# Nanobody variants against a fungal thioredoxin domain-containing protein

Target, a thioredoxin domain-containing protein from leotiomyceta (possibly one domain of it): MEEISDFPQYLKASNADGTHILEATAPWCSQCKAIAPFVEKLTKKYPEARFYNYNTDTALQIAQELGANQMPTFHIFKDGELKDSITGAHGKKLEEAVAKNYDGRVEDVE

Starting nanobody (VHH): QVQLVESGGGLVQAGGSLRLSCAASGFTNDDHRMNWFRRAPGKEREFVAAIQWASGEAFYTDSVQGRFTISRDHAKNTVSLQMNSLRPEDTAVYYCAASSRGGTLTFAYWGQGTRVTVSA

The two are predicted to dock like this:
């Protein structure tokens, strides 16, 4: 999972072709830590999707742009368009949103 | 409705300069960003530069920092990209794009592109 920290990195990720998932996190976020194993499984199951995180305490322009005031929050972009956002550590909803906006190969994990 | 038209592309030798222009029409407010993106043959589209229309605050990708300058002209409704010290790796089709601020209202409007070729 790639960490992004400034606004040019956000613009590159959110406007790229394909499926891109941006997670708002913080070092103190216990729910972010709790969902992390599930997110790791998603990165393996959907290998053509790109997953990113950013620290809302330091990447202030990204957090402001996306309105990320709760953590975790996931924003799903497809081919430069924001398709969905999932607030909270809701693994099933996150996977449903990723799968809906993903055209690539799905790998069996486990 | 928003329309974006790029111009100013061409063939230039390495070390040379080009100025791209993007004519914009159809915006109903100034709460948007104007962007330049590029696509090199066989590569993904990449961000080059952006400017907040109202404030003039500009952002650049690392590989063009210090060589490219984005600017806007409110009177002409244009955005420009001054490209100096061009390198062969800057060869791409350059696209003007517009986006609104985040959330569910973020949409990218794209022009048709202008080709830039930088020869060694």
């Amino acid at each position: 999972m790639e960490e992004i920290s400034d606004f040019p990195q956000y613009l590159k990720a959110s406007n790229a072709d394909g499926t891109h998932i941006l997670e708002a996190t913080a070092p103190w976020c216990s729910q972010c830590k709790a969902i992390a194993p599930f997110v790791e499984k998603l990165t393996k199951k959907y290998p053509e999707a790109r997953f990113y995180n950013y620290n809302t305490d330091t990447a202030l322009q990204i957090a402001q742009e996306l309105g990320a005031n709760q953590m975790p929050t996931f924003h799903i972009f497809k081919d430069g368009e924001l398709k969905d956002s999932i607030t909270g550590a809701h693994g099933k909803k996150l996977e449903e949103a990723v799968a809906k906006n993903y055209d690539g190969r799905v790998e069996d994990v486990e | 409705q928003v329309q974006l038209v790029e111009s100013g592309g061409g063939l230039v030798q390495a070390g040379g300069s080009l100025r791209l222009s993007c004519a914009a029409s159809g915006f109903t407010n100034d709460d948007h960003r104007m962007n330049w993106f590029r696509r090199a043959p066989g590569k993904e589209r990449e961000f080059v530069a952006a400017i907040q229309w109202a404030s003039g605050e500009a952002f650049y990708t690392d590989s063009v920092q210090g060589r490219f300058t984005i600017s806007r002209d409110h009177a002409k409704n244009t955005v420009s990209l001054q490209m100096n010290s061009l390198r062969p790796e800057d060869t791409a089709v350059y696209y003007c794009a517009a986006s609104s601020r985040g959330g569910t209202l973020t949409f990218a409007y794209w022009g048709q592109g202008t080709r830039v070729t930088v020869s060694a």

The site spanned the target's helical residues Phe7 to Asn15 and Gln61 to Leu66, the Asp17 loop, and the strand around Leu82. Numbering is sequential along each chain and follows no antibody scheme. All structures and binding effects here were computed, and none was measured.

Initially, binder Arg33 lay against target Phe7 and formed a salt bridge with Glu65. Binder Phe59 covered target Phe7 and Pro8, and binder Glu57 hydrogen-bonded to target Gln61. In the framework, Phe37 and Phe47 rested on the target's first helix, while Arg39 and Arg45 paired with target Asp17.

## Variant 1

Ala50 to Lys, Thr104 to Gln and Phe107 to Lys gave a poorer predicted binder than the start. Ala50 (CDR2) had grazed target Leu11, and Thr104 (CDR3) target Leu82, while Phe107 had no stable partner. No reliable pose emerged, leaving the cause unclear.

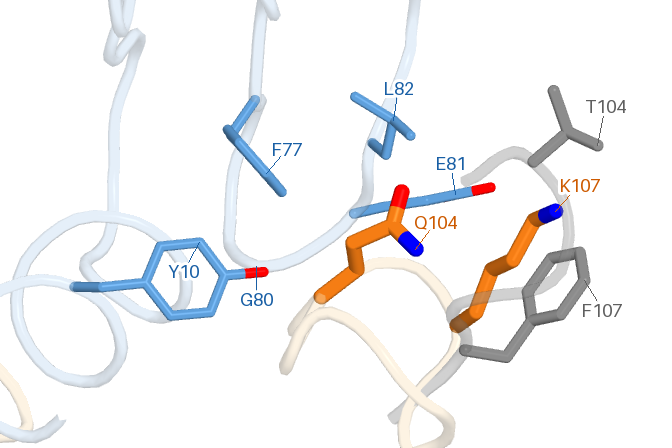
Thr104 to Gln and Phe107 to Lys overlaid on the earlier pose, with old side chains gray, new ones orange and target residues, including Glu81 and Leu82, blue. In every panel, a dashed line is a polar contact in that particular model; the text counts only contacts that most of the models share.

## Variant 2

Asn35 to Gln, Phe59 to Leu and Gly103 to Tyr were strongly disfavored by the calculation, which found no dependable pose. Leucine may have covered target Phe7 and Pro8 less well, or tyrosine may have crowded target Glu65 and Leu82, which the glycine had brushed.

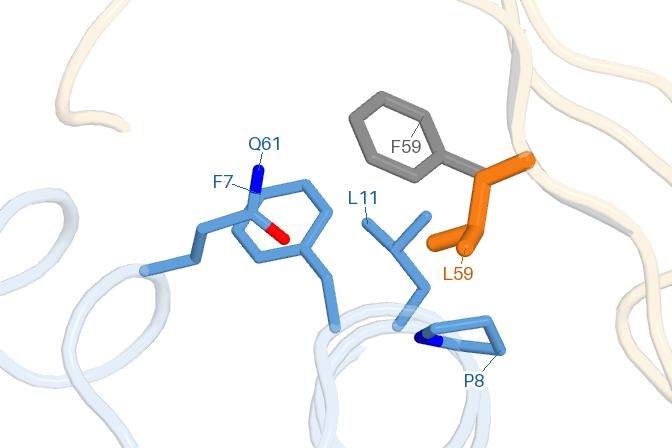
Phe59 to Leu overlaid on the earlier pose, near target Phe7 and Pro8.

## Variant 3

Phe59 to His alone was predicted to bind worse than the start. The variant could not be placed confidently. Histidine is smaller and more polar, so it probably made a poorer CDR2 partner for the nonpolar rings of target Phe7 and Pro8.

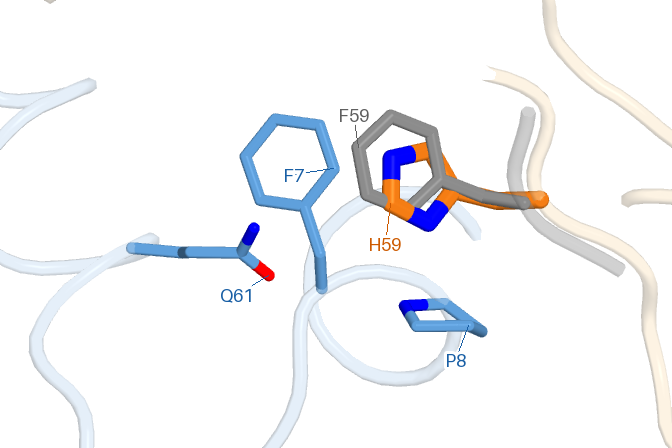
Phe59 to His beside target Phe7, Pro8 and Gln61.

## Variant 4

Arg33 to Phe, in CDR1, was expected to reduce affinity. Arginine had offered both packing against target Phe7 and a positive charge for Glu65. Phenylalanine cannot supply that charge, a plausible cause, although the new pose was uncertain.

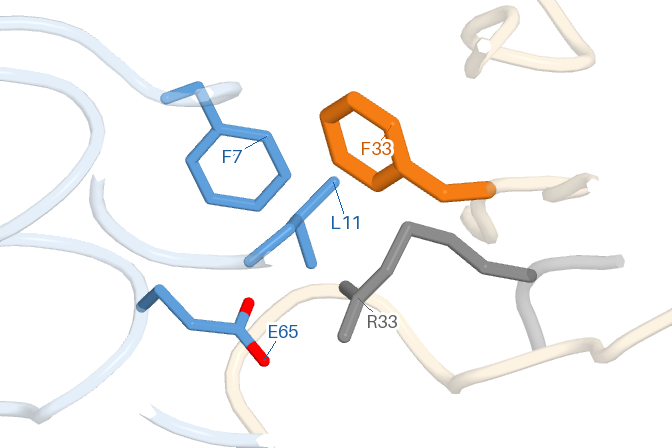
Arg33 to Phe near target Phe7, Leu11 and Glu65.

## Variant 5

Phe107 to Lys alone gave a better predicted binder and became the current lead. Neither side chain held a steady target contact, so contacts did not explain the gain. The result suggested that the setback in variant 1 involved its other replacements.

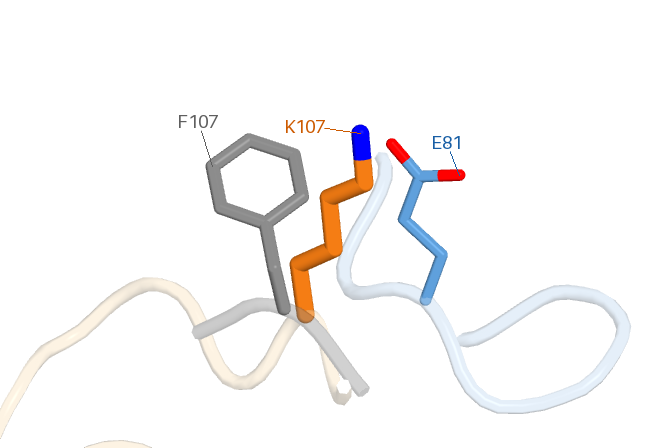
Phe107 to Lys near target Glu81.

## Variant 6

Ser99 to Thr, Ser100 to Val and Thr106 to Phe, all in CDR3, were predicted to bind far better and were carried forward. Thr106 had only skimmed target Leu82. Phe106 packed against target Glu65, Leu66 and Leu82, and its backbone hydrogen-bonded to that of Leu82. Thr99 grazed target Asn15, while Val100 had no lasting contact.

Elsewhere, binder Phe59 reached target Leu11, and binder Arg101 gained a salt bridge to target Glu65 and a hydrogen bond to its backbone. Filling the hydrophobic space by the target's Leu66 and Leu82 probably helped, but the replacements were not separated here.

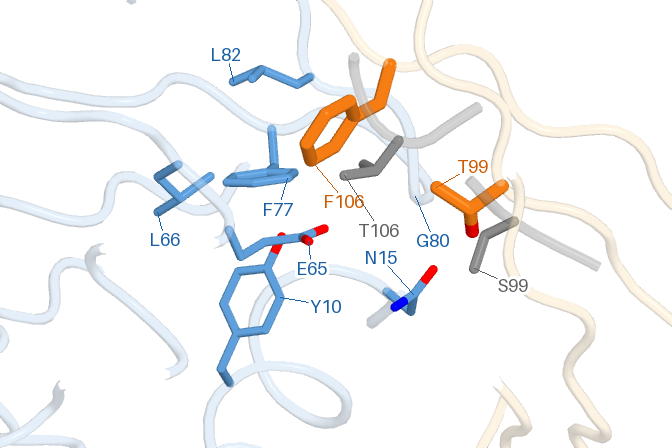
Thr106 to Phe and Ser99 to Thr with target Asn15, Glu65, Leu66 and Leu82.

## Variant 7

Glu57 to Arg, Phe59 to Trp and Phe106 to Val made a poorer predicted binder than the current lead. The hydrogen bond to target Gln61 passed from binder position 57 to Trp59, which missed target Leu11. Val106 kept only target Leu82, which binder Leu105 released. New CDR3 contacts with target Gly80 and Glu81 apparently did not compensate.

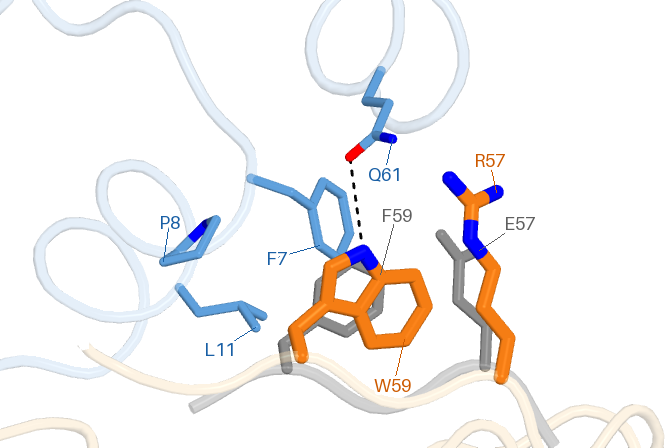
Phe59 to Trp and Glu57 to Arg near target Phe7, Pro8 and Gln61.

## Variant 8

Phe106 to Ala was predicted to bind far worse. The backbone hydrogen bond to target Leu82 survived, but the ring's packing vanished, suggesting that a methyl group was too small here. Binder Leu105 and Arg45 also lost packing against target Leu82 and Asp17, respectively.

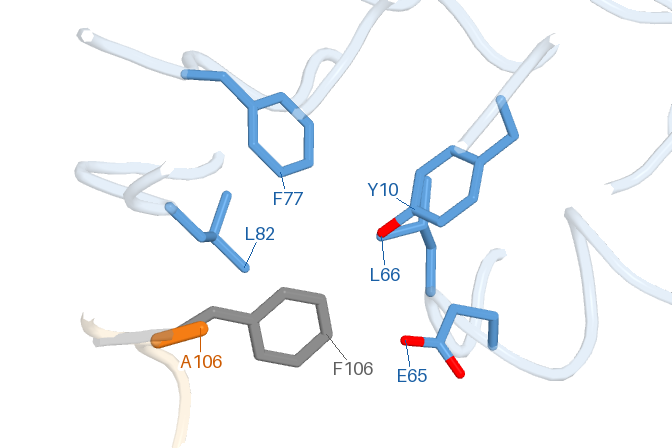
Phe106 to Ala facing target Glu65, Leu66 and Leu82.

## Variant 9

Asn29 to Ser and His32 to Tyr in CDR1, with Gly102 to Glu in CDR3, were favored by the calculation and joined the current lead. None of these positions steadily touched the target before or after. An effect on loop shape was possible, but the contacts offered no explanation.

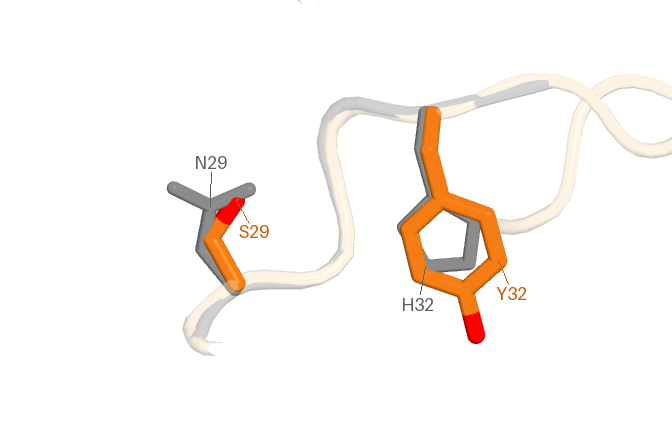
Asn29 to Ser and His32 to Tyr, with no target residue close enough to draw.

## Variant 10

Leu105 to Tyr was expected to reduce affinity. This CDR3 leucine had lain across target Leu82 and Lys83, whereas tyrosine retained only Lys83. The longer, flat side chain may have fitted the strand less well.

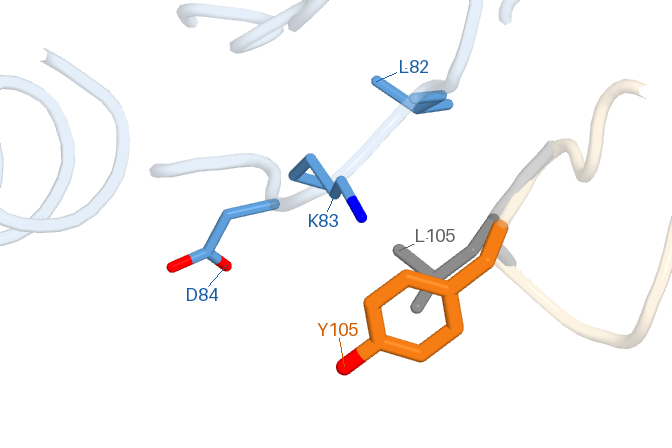
Leu105 to Tyr along target Leu82, Lys83 and Asp84.

## Variant 11

Arg33 to Gln, Glu57 to Ser and Phe59 to Leu gave a much poorer predicted binder, without a trustworthy pose. Together they removed the charge facing target Glu65, shortened the partner of Gln61 and took away the ring over Phe7, Pro8 and Leu11. Any of these could have contributed.

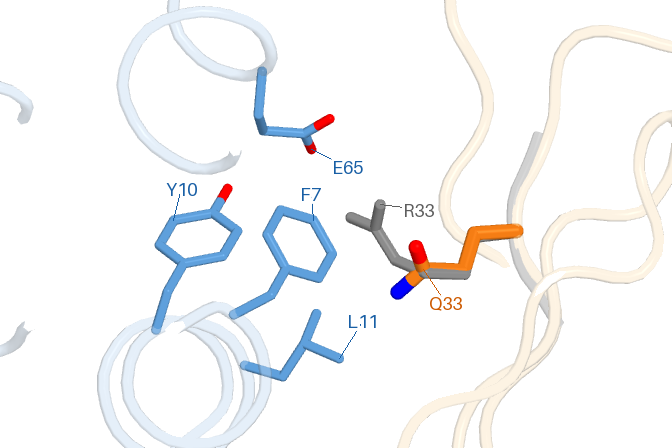
Arg33 to Gln overlaid on the earlier pose, near target Phe7, Leu11 and Glu65.

## Variant 12

Lys107 to Arg left predicted binding about the same, and lysine was kept. Both positive side chains merely brushed target Glu81, consistent with a peripheral position that accepted either.

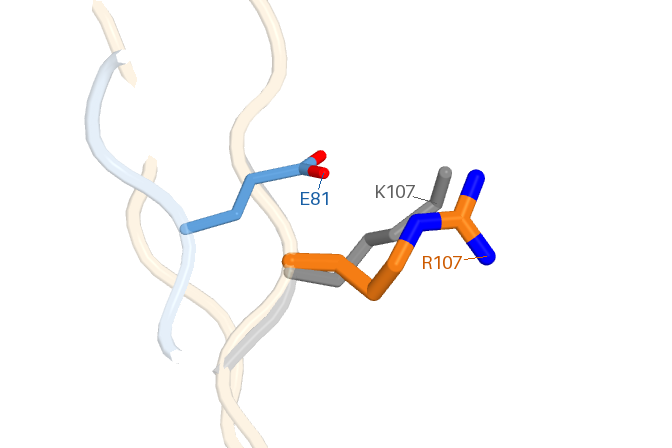
Lys107 to Arg beside target Glu81.

## Variant 13

Phe106 to Ile was predicted to bind about equally well, and the current lead kept phenylalanine. Isoleucine preserved the packing and backbone hydrogen bond with target Leu82 but lost Glu65 and Leu66, while binder Leu105 also left Leu82. Set against alanine, this suggested that hydrophobic bulk mattered more than an aromatic ring or those extra contacts.

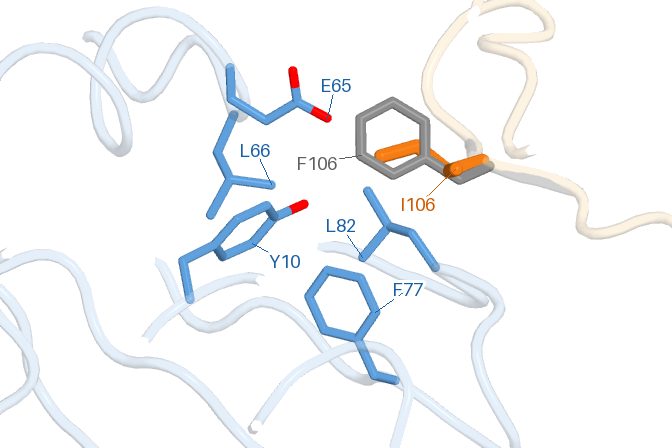
Phe106 to Ile facing target Glu65, Leu66 and Leu82.

## Variant 14

Arg33 to Gln, Leu105 to Thr and Phe106 to Tyr were heavily disfavored by the calculation. No convincing pose remained. Removing the charge opposite target Glu65 while adding hydroxyl groups near target Leu82 may have compromised both patches.

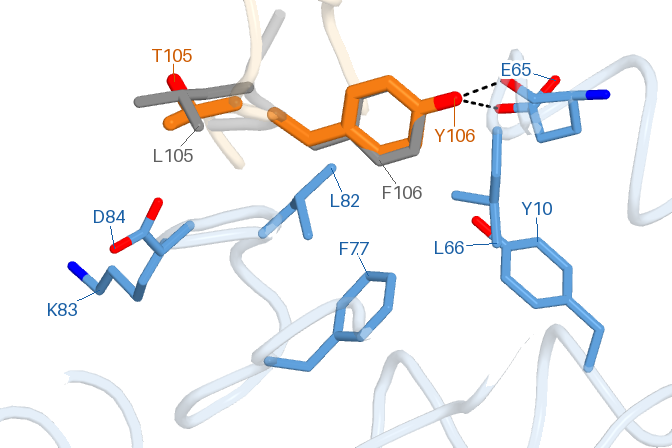
Phe106 to Tyr and Leu105 to Thr near target Leu66, Leu82 and Lys83.

## Variant 15

Phe59 to Asp, Arg101 to Tyr and Leu105 to Val were expected to reduce affinity sharply. The nanobody adopted a different pose, in which Asp59 had no stable partner. Position 101 traded the backbone of target Glu65 for Trp28 and Asp57, and Val105 met target Gln70. Placing a charge against the nonpolar helix face may have encouraged the move.

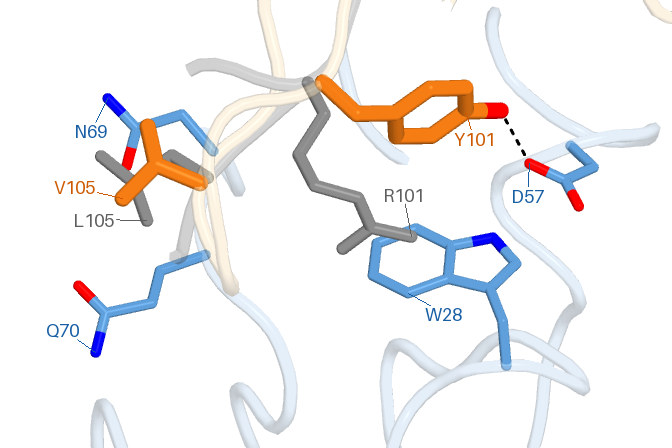
Leu105 to Val and Arg101 to Tyr near target Trp28, Asp57 and Gln70, with the old binder overlaid on the new pose.

## Variant 16

Arg33 to Asn, Gln52 to Leu and Phe106 to Asp produced a far poorer predicted binder with an unresolved pose. Gln52 had only grazed target Phe7. The likelier causes were losing the Arg33 salt bridge and putting a carboxylate beside target Glu65, Leu66 and Leu82.

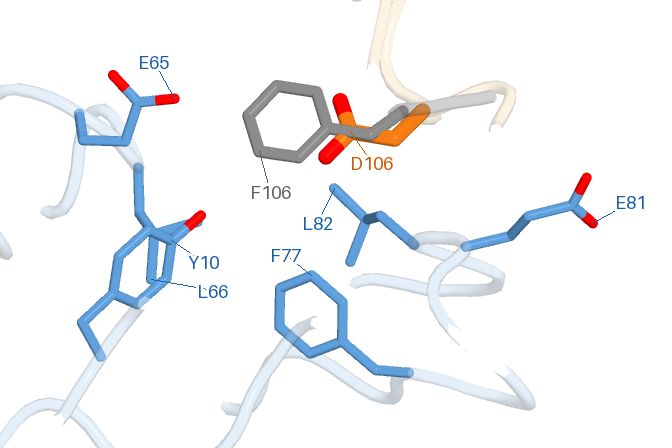
Phe106 to Asp facing target Glu65, Leu66 and Leu82.

## Variant 17

Arg33 to Leu was predicted to bind worse. Leucine lost the salt bridge to target Glu65 and the packing against Phe7, and scarcely reached Leu11, although binder Phe106 picked up target Phe77. As in variant 4, hydrophobicity seemed no substitute for arginine's reach and charge.

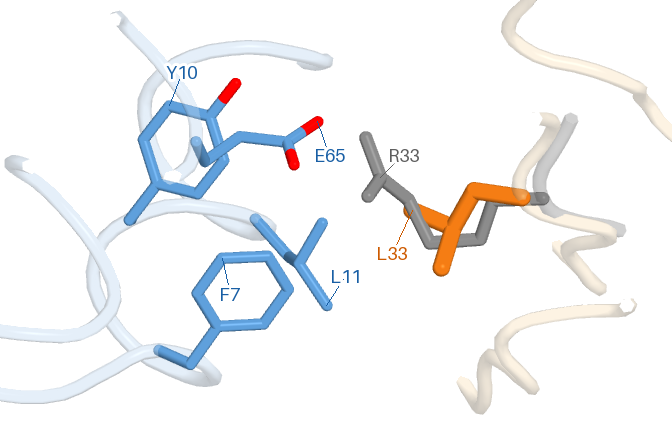
Arg33 to Leu near target Phe7, Leu11 and Glu65.

## Variant 18

Ala108 to Pro, in CDR3, was strongly disfavored by the calculation. Proline packed against target Gly80 and Glu81 but lost alanine's backbone hydrogen bond to Glu81, probably because it has no amide hydrogen. Packing also disappeared between binder Arg45, Leu105 and Phe106 and target Asp17, Lys83 and Leu66, respectively.

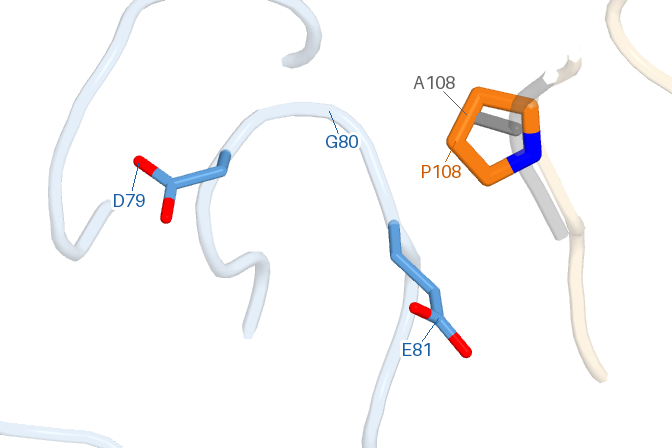
Ala108 to Pro beside target Asp79, Gly80 and Glu81.

## Variant 19

Gln52 to Phe, Lys107 to Glu and Ala108 to Lys were predicted to bind much worse. Phe52 settled against target Phe7, and Lys108 hydrogen-bonded to target Asn15 and the Gly80 backbone. However, positions 107 and 108 both lost target Glu81, which Glu107 may have repelled, and binder Arg33, Arg45 and Leu105 each lost some packing.

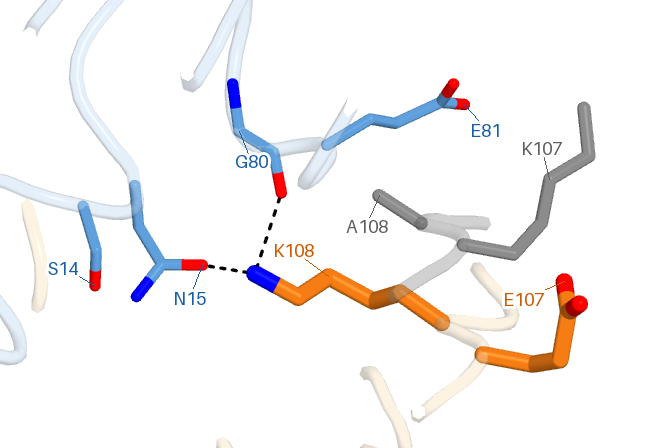
Ala108 to Lys and Lys107 to Glu near target Asn15, Gly80 and Glu81.

## The best design and what the target wants

Variant 9 ranked highest and was a far better predicted binder than the start. It carried Ser29, Tyr32, Thr99, Val100, Glu102, Phe106 and Lys107, and its interface was modelled with confidence.

Final sequence: QVQLVESGGGLVQAGGSLRLSCAASGFTSDDYRMNWFRRAPGKEREFVAAIQWASGEAFYTDSVQGRFTISRDHAKNTVSLQMNSLRPEDTAVYYCAATVREGTLFKAYWGQGTRVTVSA

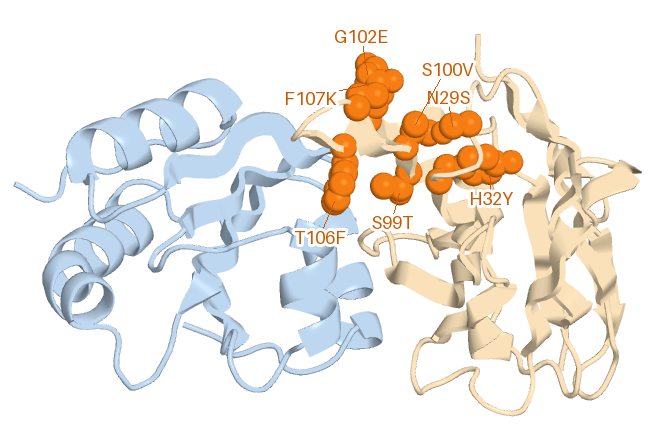
The final complex, with the target pale blue, the binder pale orange and side chains that differ from the start as orange spheres.

Against the target's helices, the predictions favored arginine at binder position 33, combining packing with a salt bridge to target Glu65, and phenylalanine at 59, covering target Phe7, Pro8 and Leu11. Along the target's strand, they favored leucine at binder position 105, a bulky hydrophobe such as phenylalanine or isoleucine at 106, lysine or arginine at 107, and alanine at 108, with its backbone free to hydrogen-bond. Framework Phe37, Arg39, Arg45 and Phe47 also carried contacts but were never varied.

The predictions argued against a hydrophobic replacement at binder position 33, histidine at 59, tyrosine at 105, a tiny side chain at 106 and proline at 108.